# A helical minibinder on the nonpolar face of a hydrophobin

The surface that the binder covered on class II hydrophobin 3, from Metarhizium robertsii, was a patch of strands and loops rich in leucine, isoleucine and valine, with a tyrosine and a glutamate adding some polarity. The binder, 82 residues long, laid three helices against it. All structures and outcomes here were predicted by computation, and none was measured.

Target sequence: APTSNTGGGSVCPSGLYSNPQCCSTVIIGVIALDCKSPSEVPRDGTDLRNICAKTGQKAACCVIPVAGQALLCETAPGA

Starting binder: DNDKGLSPSERRLARLVRRTVRETLAWVKAQGFSAREFARDLLRRARKGEREAAGGTSEEAIKDRVAAPAIREVSEEYLANN

Predicted structure:
């Protein structure tokens, strides 16, 4: 069956870059600054981008924050 | 001068980037993921970023030319030592 909701709400791939974030600055698509969790649960990469755009930010799929002012991220799929 | 030509703000960015990459690699390894694969992917993306930022004069291109080599250098060091 074509169940598009299997795995529901997964906008970032499983693994290291699994955490959707909205970031103020993204440098070369790798280093992201001033990131915060999206205000809504994103449905896909396009949705994440739209959510982040509400606060003037860029969408990214990031490694879980370890400390400091920056995160390592990659471009959200489907964006 | 003889200090690579980076401004103080560019040096701060480079240090932040290097620290972030090193801390993240350590975390990745501690979580049981392949830090080597993570570093290899960072290296590939940093090299792409260096190529795409070449010759730009915008503030974004300047940040790219500072950050991309910093990511590349730390990733290369990690792969050589781990």

The binder's first helix ran across target Ile27, Ile31, Val63 and Ala70 to Leu72. The following loop and second helix covered target Leu16 and Tyr17 and reached toward Glu74, while the third helix lay over target Ile28 and Val30. Each candidate was compared with the baseline, the best design up to that point.

## The second helix and the loop before it

The first candidate was V21Y+F38T+R45M. Binder Val21 had rested on target Leu72, and Phe38 on target Leu16, Tyr17, Val63 and Leu72. Binder Arg45 had lain against target Val30, hydrogen bonding to Tyr17 and the backbone of Gly29 and Cys73. The candidate ranked worse. Tyr21 found no stable partner, Thr38 only grazed target Leu16, and Met45 kept just Val30. Lost aromatic packing and lost hydrogen bonds were both plausible causes.

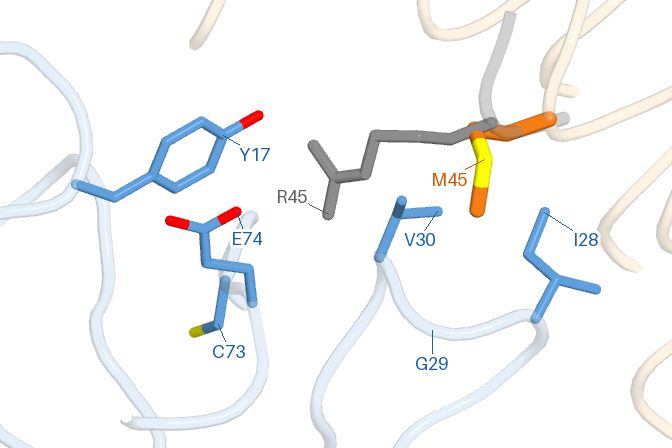
R45M beside target Tyr17, Gly29, Val30 and Cys73, with the old side chain gray, the new one orange and target residues blue. Each close-up shows one of several predicted models, with close polar atoms joined by dashes; the text goes by what most predictions agree on, which may be fewer bonds.

In F33Y+D64I+A67V, binder Phe33 had covered target Gly15 and Leu16, Asp64 had leaned on target Ile28, and Ala67 had brushed target Ile27. The ranking hardly moved, and the baseline stayed. Tyr33 and Ile64 kept the same partners. Val67 settled against target Ile27 while binder Leu13 traded that residue for target Leu33, so packing may simply have been redistributed.

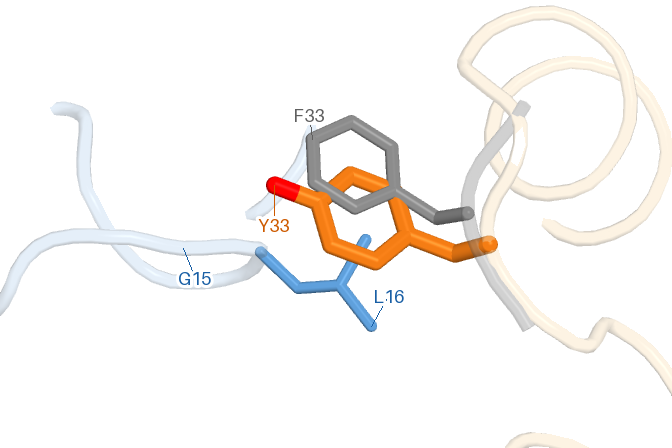
F33Y beside target Gly15 and Leu16.

## The periphery and the first helix

R12K+R72I+Y78W changed binder residues that had no lasting contact with the target. It came out about level and was set aside. The new side chains did not engage the target either, which probably explained the indifference.

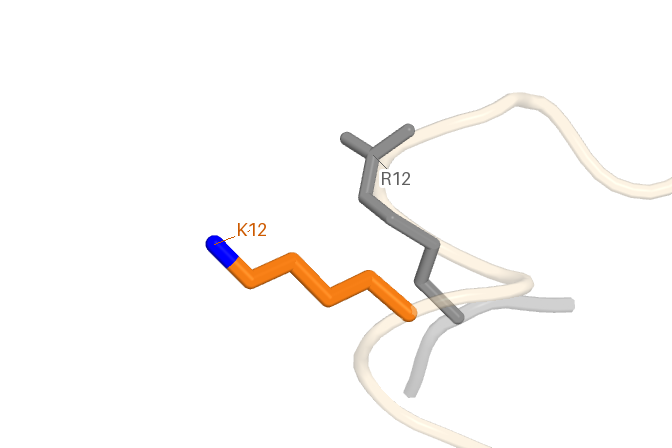
R12K, with no target residue near enough to draw.

W27Y replaced a binder tryptophan lying on target Val63, Ile64 and Val66. Predicted binding was essentially unchanged, and Trp27 stayed. The tyrosine covered target Val63, Ile64 and Pro65, suggesting that either aromatic ring could serve this nonpolar loop.

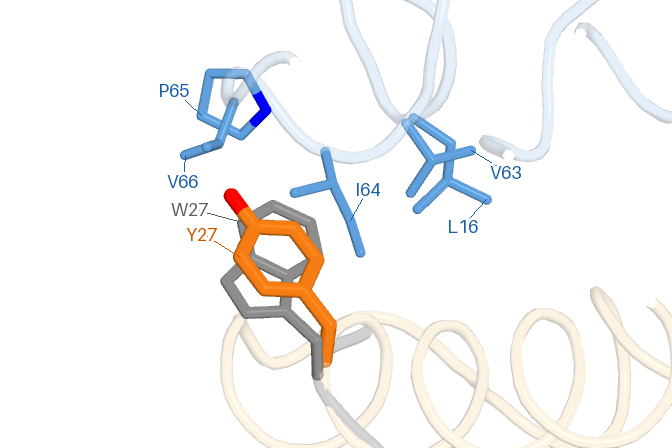
W27Y with target Val63, Ile64, Pro65 and Val66.

## Around target Leu16, Ile28 and Ile31

Before V17I+F33K+K63S, binder Val17 had touched target Ile31, Phe33 had covered target Gly15 and Leu16, and Lys63 had skimmed target Thr25 and Ile27. This candidate ranked slightly lower. Ile17 still met target Ile31 and Ser63 still grazed Ile27, but Lys33 kept only target Leu16. Exchanging a ring for a charge on a nonpolar surface may have contributed, though that change was not isolated.

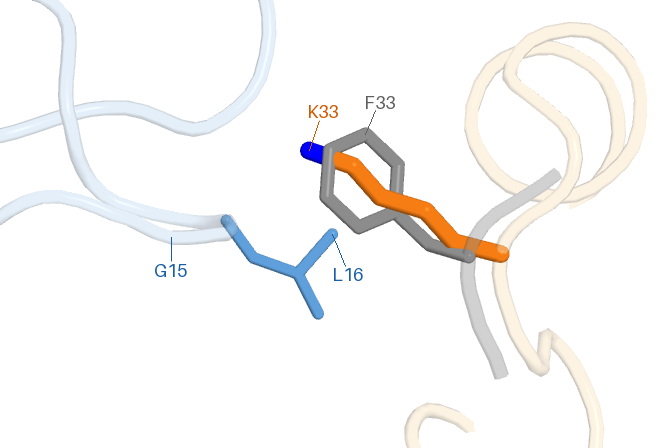
F33K next to target Gly15 and Leu16.

F33L+D41Y+D64F altered the same binder phenylalanine, along with Asp41, near the like charge of target Glu74, and Asp64, on target Ile28. It fell far behind in the prediction. The binder could not be placed reliably, so there were no contacts to explain the drop.

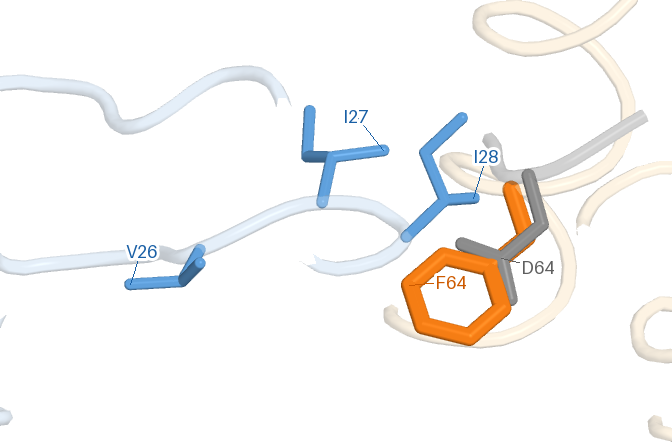
D64F with target Val26, Ile27 and Ile28.

V17W+R45S replaced the binder valine on target Ile31 and the arginine bonded to target Tyr17, Gly29 and Cys73. It ranked far worse, again without a trustworthy arrangement of the complex. Serine lacks arginine's reach and tryptophan is much bulkier than valine, so either could have been responsible.

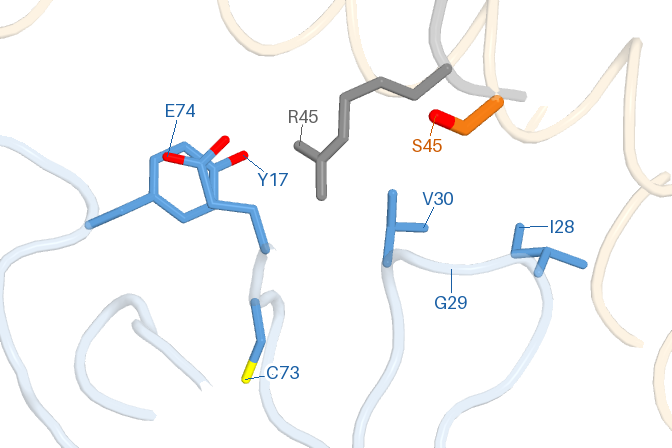
R45S with target Tyr17, Gly29, Val30 and Cys73.

V17L changed only the binder valine on target Ile31. It was predicted to weaken binding. Leu17 still reached Ile31, but binder Leu13 lost target Ile27, and binder Thr20 and Val21 lost target Leu72. Leucine's different shape may have shifted the seating of the first helix.

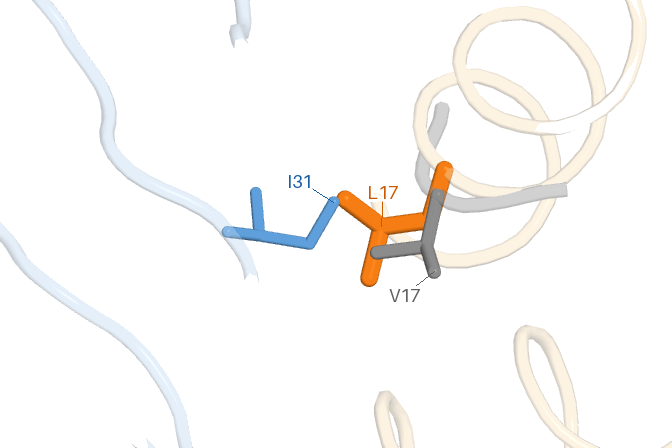
V17L against target Ile31.

In D1S+F33Y, binder Asp1 had made no persistent contact, while Phe33 had sat on target Gly15 and Leu16. The pair ranked better and became the baseline. Ser1 remained unengaged and Tyr33 touched only target Leu16, so the contacts did not explain the gain. F33Y had already appeared in a neutral candidate, which hinted at a role for D1S without establishing it.

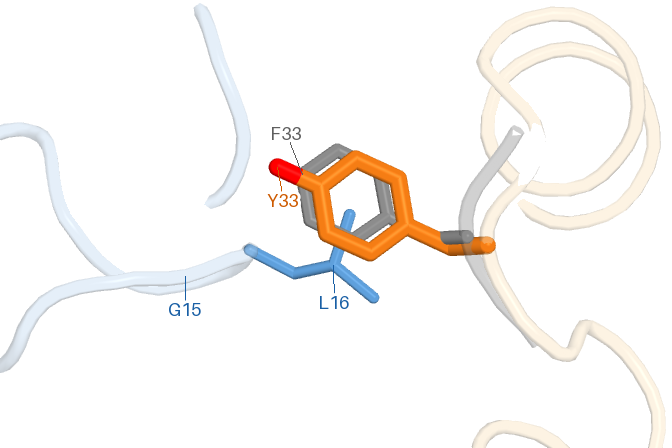
F33Y over target Gly15 and Leu16.

## The target stretch from Val63 to Glu74

T24Y replaced a binder threonine touching target Val63 and Leu72. It came out slightly ahead and was carried forward. Tyr24 kept those partners, added target Val66, Ala67 and Leu71, and hydrogen bonded to the backbone of Ile64 and Val66. Meanwhile binder Leu16, Thr20 and Phe38 lost target Ala70, Leu71 and Val63, respectively. The ring seemed to gain ground partly at its neighbors' expense.

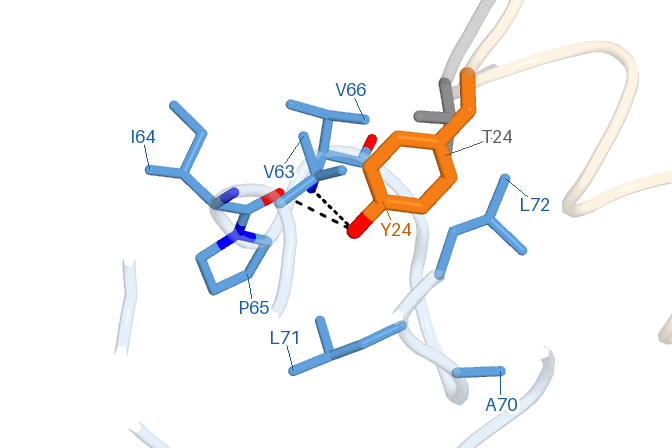
T24Y among target Val63, Ile64, Val66, Leu71 and Leu72.

Next came R19N+T20V+R45S. Binder Arg19 had brushed target Gln69, Thr20 had rested on target Ala70 and Leu72, and Arg45 had held its hydrogen bonds while lying against target Val30 and Glu74. The candidate ranked far lower. Asn19 was out of contact, Val20 met target Ala67 and Ala70, and Ser45 only skimmed target Ile28 and Val30. Binder Leu42 also lost target Leu72. The missing arginine bonds were a likely cause, although the other changes could have contributed.

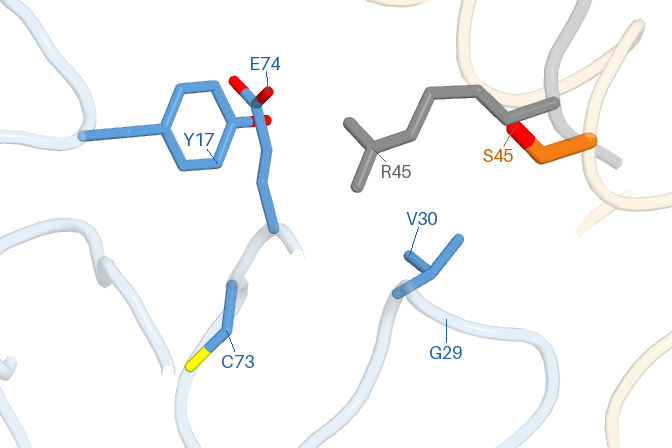
R45S facing target Tyr17, Gly29, Val30, Cys73 and Glu74.

E23Y+Y24V+R45Y changed binder Glu23, which had touched target Ala67, Tyr24, spread between target Val63 and Leu72, and the hydrogen-bonded Arg45. It was predicted to weaken binding greatly. Tyr23 met target Ile64, and Val24 kept only target Val63 and Leu72. Tyr45 lay on target Val30 and bonded to Glu74, but the bonds to Tyr17, Gly29 and Cys73 were gone. A hydroxyl probably could not replace arginine's spread of donors.

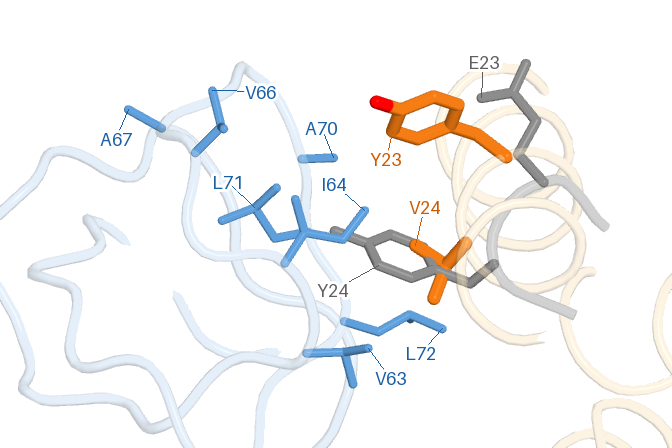
Y24V and E23Y with target Val63, Ile64, Ala67 and Leu72.

Y24T+Y33F+P69R restored two starting residues and replaced a proline in the third helix. Binder Tyr24 had bonded to the backbone of target Ile64 and Val66, Tyr33 had touched target Leu16, and Pro69 had no regular partner. The candidate ranked slightly higher and became the baseline. Thr24 returned to target Val63 and Leu72, Phe33 regained target Gly15, and binder Leu16 and Thr20 recovered target Ala70 and Leu71. Arg69 made no stable contact. Removing a proline may have steadied the helix, but this was not tested alone.

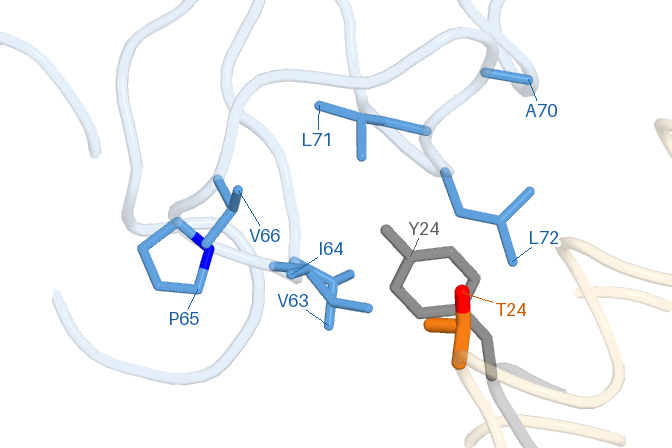
Y24T with target Val63, Ile64, Val66 and Leu72.

## Around target Ile27

In V21F+A68L, binder Val21 had rested on target Leu72, and Ala68 had just reached target Ile28. The prediction put this pair far behind. Phe21 made only glancing contact with Leu72, whereas Leu68 pressed on target Ile27 and Val30. Binder Leu13 lost target Ile27, and Phe38 lost target Tyr17. Extra bulk at either position may have displaced the surrounding helices.

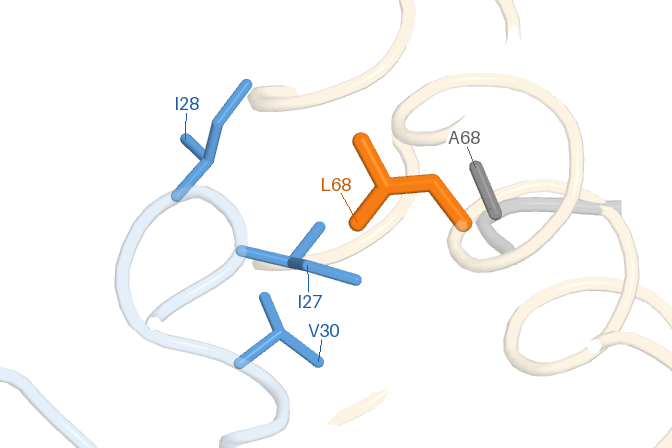
A68L beside target Ile27, Ile28 and Val30.

V17F+K63M replaced the binder valine on target Ile31 and a lysine that grazed target Ile27. It ranked about the same and was not kept. Phe17 spanned target Ile27 and Ile31, and Met63 also met Ile27, but binder Leu13 lost Ile27 and Thr20 lost Ile31. Gains and losses may have cancelled. Since a ring was accommodated here, size alone seemed unlikely to explain the V17L result.

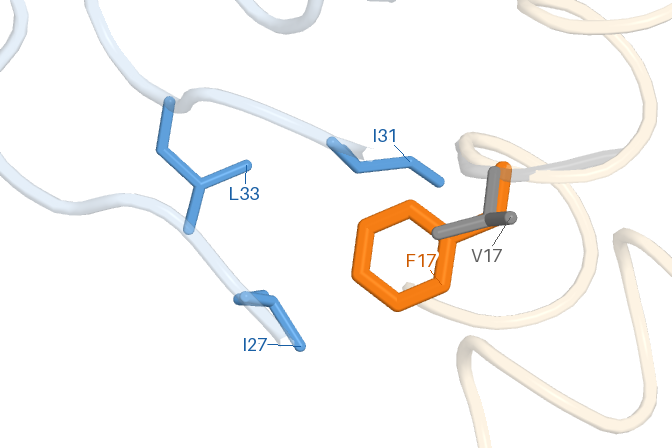
V17F with target Ile27, Ile31 and Leu33.

## The whole interface

The best design was the starting binder with D1S+P69R, and it ranked far better than the start, with a confidently predicted interface. Neither new residue touched the target steadily, so the benefit was presumably indirect, perhaps through helix stability or overall charge.

Final binder: SNDKGLSPSERRLARLVRRTVRETLAWVKAQGFSAREFARDLLRRARKGEREAAGGTSEEAIKDRVAARAIREVSEEYLANN

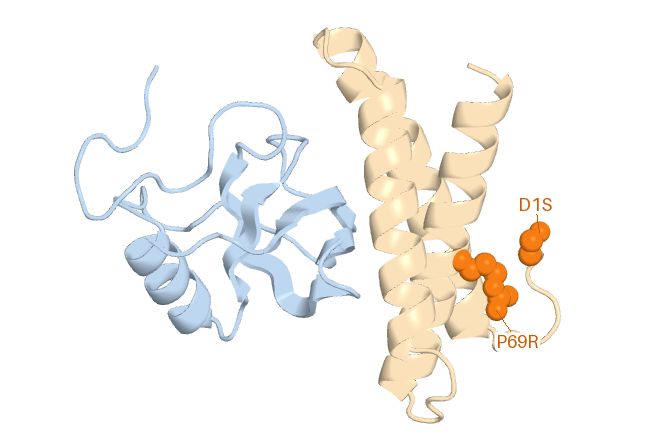
The final complex, with the target pale blue, the binder pale orange and side chains that differ from the start as orange spheres.

The predictions favored a first helix with modest side chains at its center: binder Val17 on target Ile31, Thr20 on target Ala70 and Leu71, and Val21 and Thr24 on target Leu72. Tyrosine also suited position 24. They favored aromatic rings at binder positions 27, 33 and 38, over target Leu16 and the loop around Val63, with tyrosine tolerated at 27 and 33. At binder position 45 they favored arginine, reaching target Tyr17 and the nearby backbone. Every candidate that replaced it ranked lower, though each carried other changes.

The predictions disfavored leucine at binder position 17 and, on evidence from combined changes only, aromatic rings at 21, a small residue at 38, and the set F33L+D41Y+D64F. Adding nonpolar bulk did not reliably help, even on this oily surface. The highest-ranked design kept its original interface residues and changed only positions outside them.